Scientist: The target is beta-D-galactosidase Rv1717 from Actinomycetes: MKLTRASQAPRYVAPAHHEVSTMRLQGREAGRTERFWVGLSVYRPGGTAEPAPTREETVYVVLDGELVVTVDGAETVLGWLDSVHLAKGELRSIHNRTDRQALLLVTVAHPVAEVA

The starting nanobody is: EVQLLESGGGEVQPGGSLRLSCAASGFSISDSYMSWYRQAPGKQREWVSTISTDGETWYAESVKGRFTISRDNAKNTLYLQMSSLRAEDTAVYYCAKWNRGTRYSSSSSRSSYYWGQGTLVTVKP

Predicted structure:
């Protein structure tokens, strides 16, 4: 068992994110995991993730606030505890269009080469 | 004001080629994520291809190896070169600029993209 306290979770850099704070809760900078890592993304009001294909299978869960996730040009509004699954290679973007922060739990598979 | 005007659509035989163009105004195409989407009759709009600000390109699996996205920054124009066209490629093709957006604004669409009017591509059976 390995514990990560949220207040001590390591930050990481997420390219092409604006007004978003990102941290690892488990995996990568937060210690070794075999199959996936888990992060927390804090979207300030107006925060965005620019369009990009997912690098690996991804699950998003909104823990607080509201986020718009766009896939294939279709927008889906996620609120408290709503979740979406994205296969590897799906083009997505994310917007916080509200005037309050939003919390996004991110679970991402490891690529096969990184499992070692 | 963002404006996107697609052209180059038309009828083509299976296995044929077309080049779509999207003339952009109101912004520099090199500073934006630019995409092609398509919508066949009775289907949901689907992503075709995207070019990033750094020139990295991505393609939907259904078009990989057959379609090429590119841009001409001097002409402020986005292109989609389509080859080996199939009947399932029949659709209205849309040029799209990613809307970074701010909070909900009454002056903009609620979409994450600015859309052109579309150009019809018909691949004969």
């Amino acid at each position: 068992m390995k514990l990560t306290r949220a207040s001590q979770a390591p930050r990481y850099v997420a390219p092409a994110h604006h007004e978003v704070s990102t941290m690892r809760l488990q995996g990568r900078e937060a210690g070794r995991t075999e199959r996936f890592w888990v992060g927390l993304s804090v979207y300030r009001p107006g925060g965005t993730a620019e369009p990009a294909p997912t690098r690996e299978e991804t699950v998003y869960v909104v823990l607080d606030g509201e986020l718009v996730v766009t896939v294939d040009g279709a927008e889906t509004v996620l609120g408290w505890l709503d979740s979406v699954h994205l296969a590897k290679g799906e083009l997505r973007s994310i917007h916080n269009r509200t005037d309050r922060q939003a919390l996004l739990l991110v679970t991402v598979a490891h690529p096969v080469a990184e499992v070692a | 004001e963002v404006q996107l005007l697609e052209s180059g659509g038309g009828e083509v035989q299976p296995g044929g080629s077309l080049r779509l163009s999207c003339a952009a105004s109101g912004f520099s195409i090199s500073d934006s994520y630019m995409s092609w989407y398509r919508q066949a009759p009775g289907k949901q709009r689907e992503w075709v291809s995207t070019i990033s600000t750094d020139g990295e390109t991505w393609y939907a699996e259904s078009v990989k190896g057959r379609f090429t996205i590119s841009r001409d920054n001097a002409k402020n124009t986005l292109y989609l070169q389509m080859s080996s066209l199939r009947a399932e490629d029949t659709a209205v093709y849309y040029c799209a600029k990613w809307n970074r957006g701010t909070r909900y604004s009454s002056s903009s669409s609620r979409s994450s993209y600015y859309w052109g009017q579309g150009t019809l591509v018909t691949v004969k059976p």

Colleague: Every structure and binding outcome here is a computed prediction, with no measured affinity behind it.

Scientist: With each chain numbered sequentially, what does I29L+Y104S in the binder do?

Colleague: Predicted binding is essentially unchanged, so the starting design remains the baseline. Neither side chain at binder position 29, in CDR1, touches the target steadily. In CDR3, serine loses the tyrosine's packing against target R97 but keeps the hydrogen bond between their backbones, suggesting that the ring is dispensable.

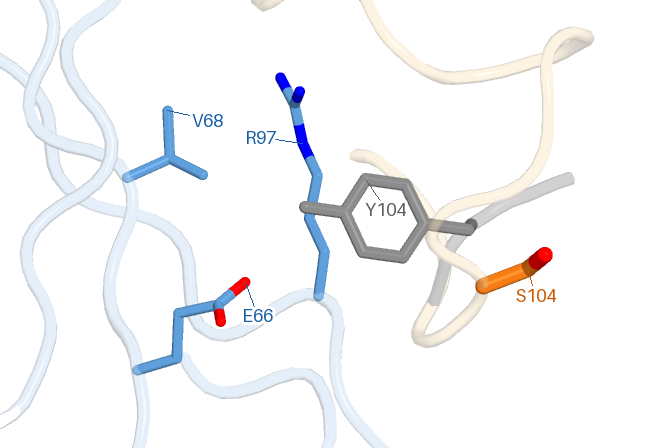
Y104S is shown with the old side chain in gray, the new one in orange, and target E66, V68 and R97 in blue. Here and below, any dashes link polar atoms that lie close in one sampled model; the text goes by what most predictions agree on, which may be fewer bonds.

Scientist: What about W98Y, also in CDR3?

Colleague: It is predicted to destabilize the complex severely, and is dropped. The tryptophan lies against target E50, P51, S93 and H95 and hydrogen-bonds to S93. The variant cannot be placed reliably, so its contacts are unknown. A smaller ring with a polar tip may suit this broad patch poorly.

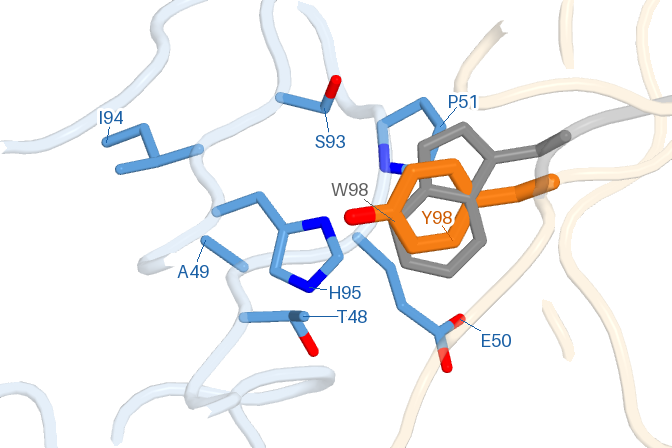
W98Y is shown with target E50, P51, S93 and H95.

Scientist: How does S32N+T102A fare?

Colleague: The modelled interaction gets much stronger, making this the baseline. Binder position 32, in CDR1, has no lasting contact before or after. T102 has none either, but alanine settles against target H95 and R97. Binder R100 now reaches target T48, while binder R103 meets target G46 and hydrogen-bonds to the backbone of target R97. A smaller residue may let CDR3 sit closer, though neither substitution is tested alone.

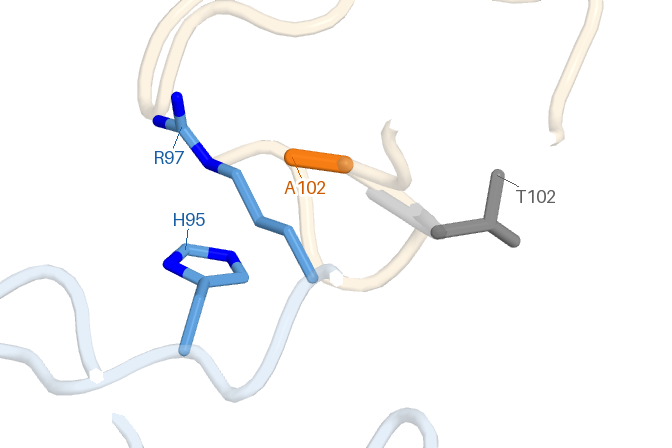
T102A is shown by target H95 and R97, with the old binder laid onto the new pose.

Scientist: And adding I29V?

Colleague: That is expected to help, and it joins the baseline. Valine shortens this CDR1 side chain by one carbon. Neither residue makes steady contact with the target, so the contacts do not explain the gain.

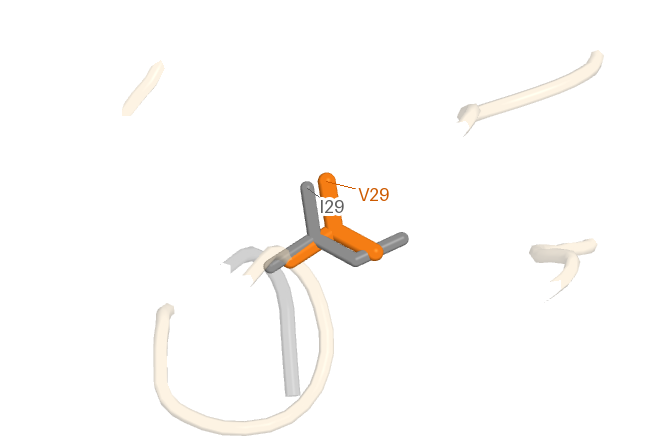
I29V is shown with no target residue near enough to draw.

Scientist: What happens with W58Y+R110G?

Colleague: The pair is predicted to impair binding, so the baseline stands. In CDR2, W58 covers target A52 and P53, whereas tyrosine reaches only P53. Binder T50 also loses touch with target L91. In CDR3, glycine keeps the backbone hydrogen bond that R110 makes to target R97. Reduced nonpolar packing or a more flexible loop could be responsible.

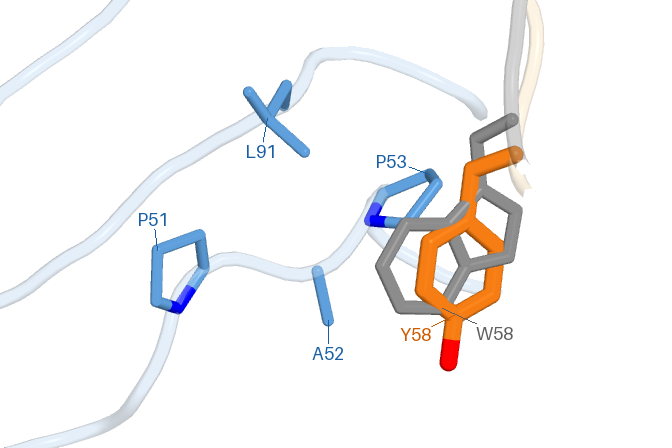
W58Y is shown beside target P51, A52, P53 and L91.

Scientist: And W58M+S111Y?

Colleague: This is expected to hurt badly and is set aside. No dependable binding geometry emerges. Flexible methionine replaces the flat ring resting on target A52 and P53, while bulky tyrosine replaces a CDR3 serine that only grazes target E75 and R97. Lost packing and crowding are both plausible, and this round cannot separate them.

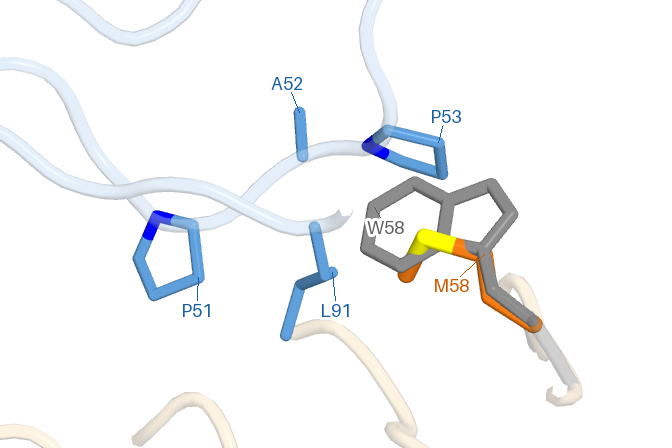
W58M is shown by target A52, P53 and L91, with the variant laid onto the earlier design's pose.

Scientist: What comes of W58Y+Y104P?

Colleague: The modelled interaction gets much weaker, and neither is kept. Binder Y58 again misses target A52, and binder T50 leaves target L91. In this baseline, binder Y104 lies against target E66, R97 and T98, hydrogen-bonding to E66 and the R97 backbone. Proline, which has no hydroxyl or backbone NH, keeps only the packing with R97 and T98. Binder R103 loses its packing against target R97 and its salt bridge to target D99, although binder R100 gains packing against target E50.

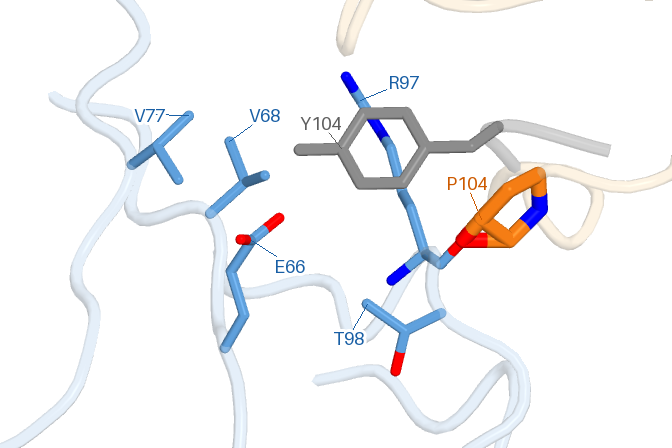
Y104P is shown with target E66, R97 and T98.

Scientist: How about W98F+Y113F?

Colleague: The modelled interaction holds about level, so the baseline stays. Binder F98 still covers target E50, P51, S93 and H95, but gives up tryptophan's contacts with T48 and A49 and its hydrogen bond to S93. In CDR3, F113 retains target T70 and adds P51, which may compensate. Binder Y33 loses its hydrogen bond to target E50, and binder Y37 parts from target G73. A nonpolar ring at 98 seems adequate, at least alongside F113.

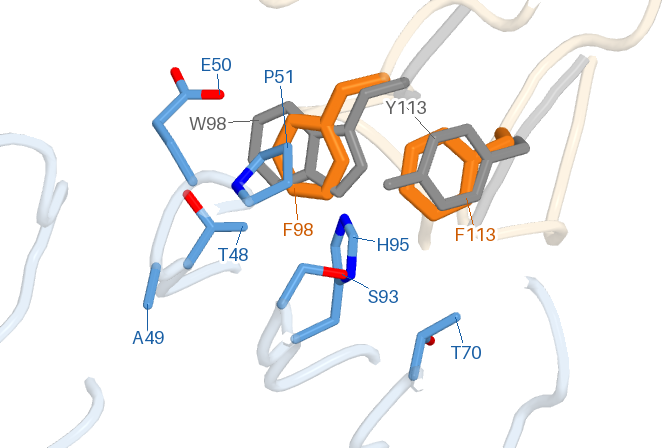
W98F+Y113F is shown with target E50, P51, T70, S93 and H95.

Scientist: What does W58Y+W98Y give?

Colleague: It is predicted to impair binding greatly and is discarded. Binder Y58 again holds only target P53. Binder Y98 hydrogen-bonds to target T48 instead of S93, and its packing shrinks to target E50, P51 and S93. The binder also loses hydrogen bonds from Y33 to target E50 and from W47 to target D72, plus T50's contact with target L91. New CDR3 contacts with target H95 and P45 apparently cannot make up for this.

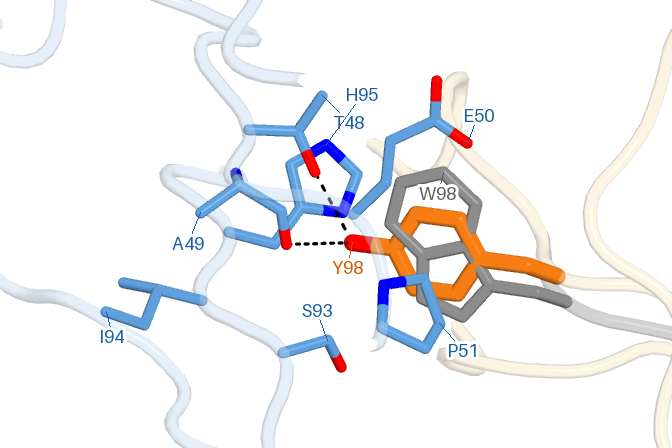
W98Y is shown among target T48, E50, P51, S93 and H95.

Scientist: And A102Y+R103I?

Colleague: Together they are predicted to destabilize the complex sharply, leaving the baseline in place. The variant has no trustworthy placement. Tyrosine may be too large where alanine meets target H95 and R97. Binder R103 touches target G46 and R97, bonds to the backbones of target R97 and T98, and pairs with target D99 through a charge that isoleucine lacks. Either substitution could be at fault.

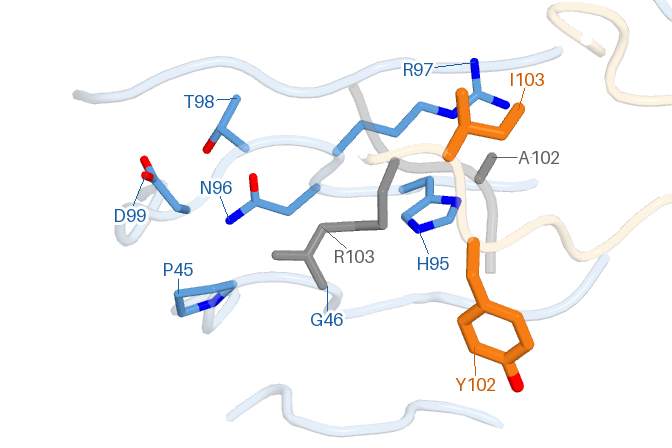
A102Y+R103I is shown with target G46, H95, R97, T98 and D99.

Scientist: What does Y104P do alone?

Colleague: It is expected to hurt and is not kept. The setback is smaller than with W58Y included, suggesting that W58Y has its own cost. Proline touches target P45 and R97, losing tyrosine's hydrogen bonds and its packing with target E66 and T98. Binder A102 comes off target H95, and binder R103 stops packing against target G46 and R97. Proline's constrained backbone may distort the loop.

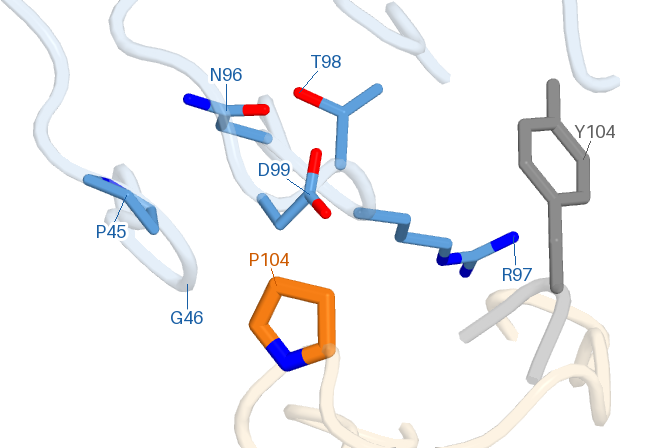
Y104P is shown by target P45, G46 and R97, with the old binder laid onto the new pose.

Scientist: What about R110M?

Colleague: The modelled interaction becomes far weaker, so arginine stays. Its only steady contact is a backbone hydrogen bond to target R97, and the variant cannot be positioned with confidence. Methionine could in principle make that bond, as glycine does, so the contacts leave this result unexplained.

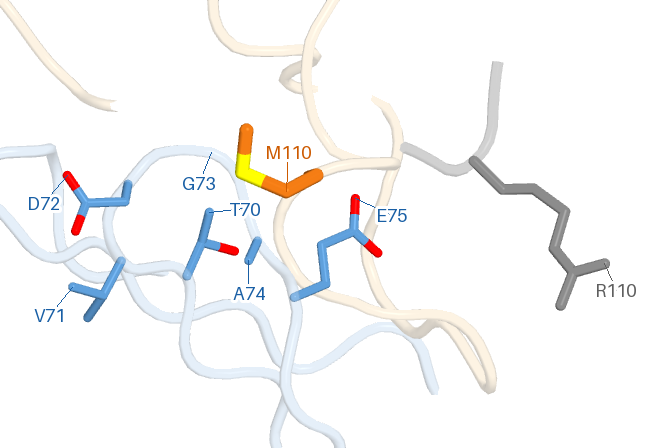
R110M is shown by target T70, D72 and E75, with the variant laid onto the earlier design's pose.

Scientist: And S112G?

Colleague: That is predicted to impair binding severely and is rejected. This CDR3 serine hydrogen-bonds to target T70, E75 and R97, nestles against T70 and E75, and also bonds to E75 through its backbone. The variant yields no reliable arrangement. Glycine removes the hydroxyl and frees the backbone, which probably undoes this polar network.

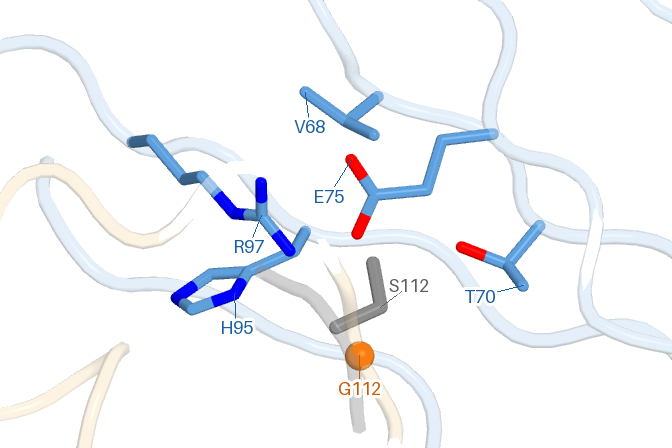
S112G is shown with target T70, E75 and R97.

Scientist: What is the effect of W98N+A102Y?

Colleague: The pair is expected to hurt a great deal, so the baseline is unchanged. Where this variant would sit is uncertain. Small, polar asparagine probably cannot span the target surface that tryptophan covers, from T48 through P51 and across to S93 and H95. Tyrosine may again crowd alanine's spot beside target H95 and R97, but this round isolates neither effect.

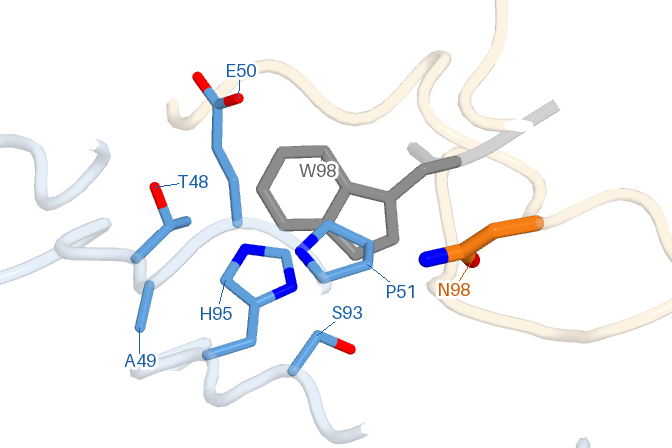
W98N is shown with target T48, A49, E50, P51, S93 and H95.

Scientist: How does Y33S+Y104E turn out?

Colleague: It is predicted to improve binding and becomes the baseline. In CDR1, serine keeps the contact with target P51 but gives up tyrosine's packing and hydrogen bond with target E50, which now bonds to binder T53. Binder E104 has no steady target contact. Binder R100 gains a backbone hydrogen bond to target H95, and binder Y113 reaches target G73.

Binder A102 and R103 lose the same packing as with Y104P alone, so those losses do not by themselves explain proline's cost. The rearrangement around target E50 may be favorable, but neither substitution can be credited separately.

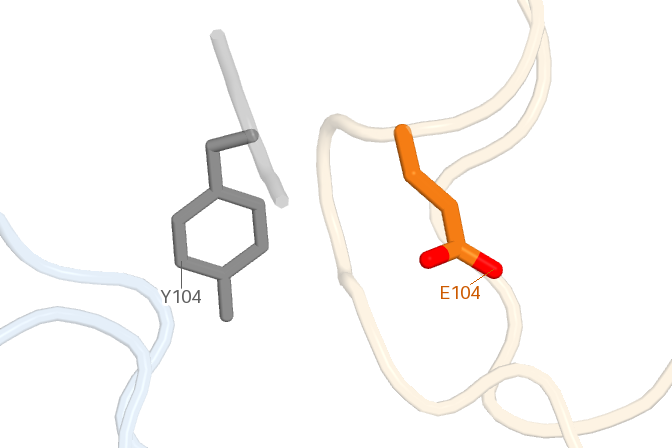
Y104E is shown with the old binder laid onto the new pose and no target residue near enough to draw.

Scientist: Which design is best overall?

Colleague: The one carrying I29V+S32N+Y33S+T102A+Y104E, which has a confidently modelled interface and is predicted to bind far better than the start. Its sequence is: EVQLLESGGGEVQPGGSLRLSCAASGFSVSDNSMSWYRQAPGKQREWVSTISTDGETWYAESVKGRFTISRDNAKNTLYLQMSSLRAEDTAVYYCAKWNRGARESSSSSRSSYYWGQGTLVTVKP

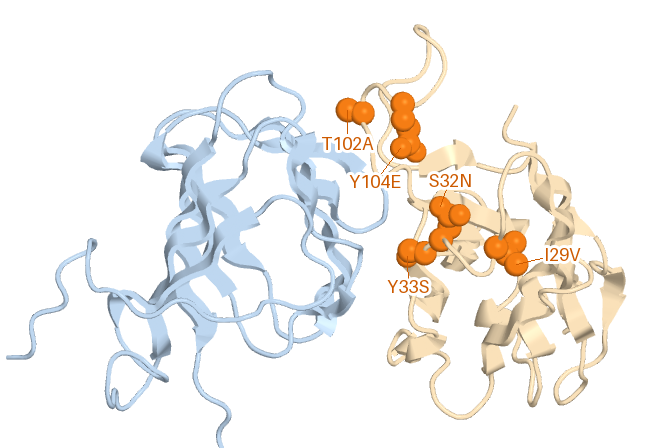
The final complex is shown with the target in pale blue, the binder in pale orange, and the side chains that differ from the start as orange spheres.

Scientist: So what does this target want from a binder?

Colleague: The predictions favor broad, largely nonpolar rings at two binder positions: W58 on target A52 and P53, and W98 across target E50, P51, S93 and H95. Phenylalanine can stand in at 98, at least with F113. Around them, the favored polar contacts include binder S112's hydroxyl among target T70, E75 and R97, and binder R100's salt bridge to target E50, though R100 is never varied. The predictions also favor keeping binder R110, placing valine at 29 and, in paired substitutions, using small residues at 33 and 102. Binder position 104 appears to need no ring.

They argue against tyrosine at binder position 98, proline at 104, methionine at 110 and glycine at 112. Replacing W58 or putting tyrosine at 102 also looks unfavorable, though that evidence comes only from combined substitutions.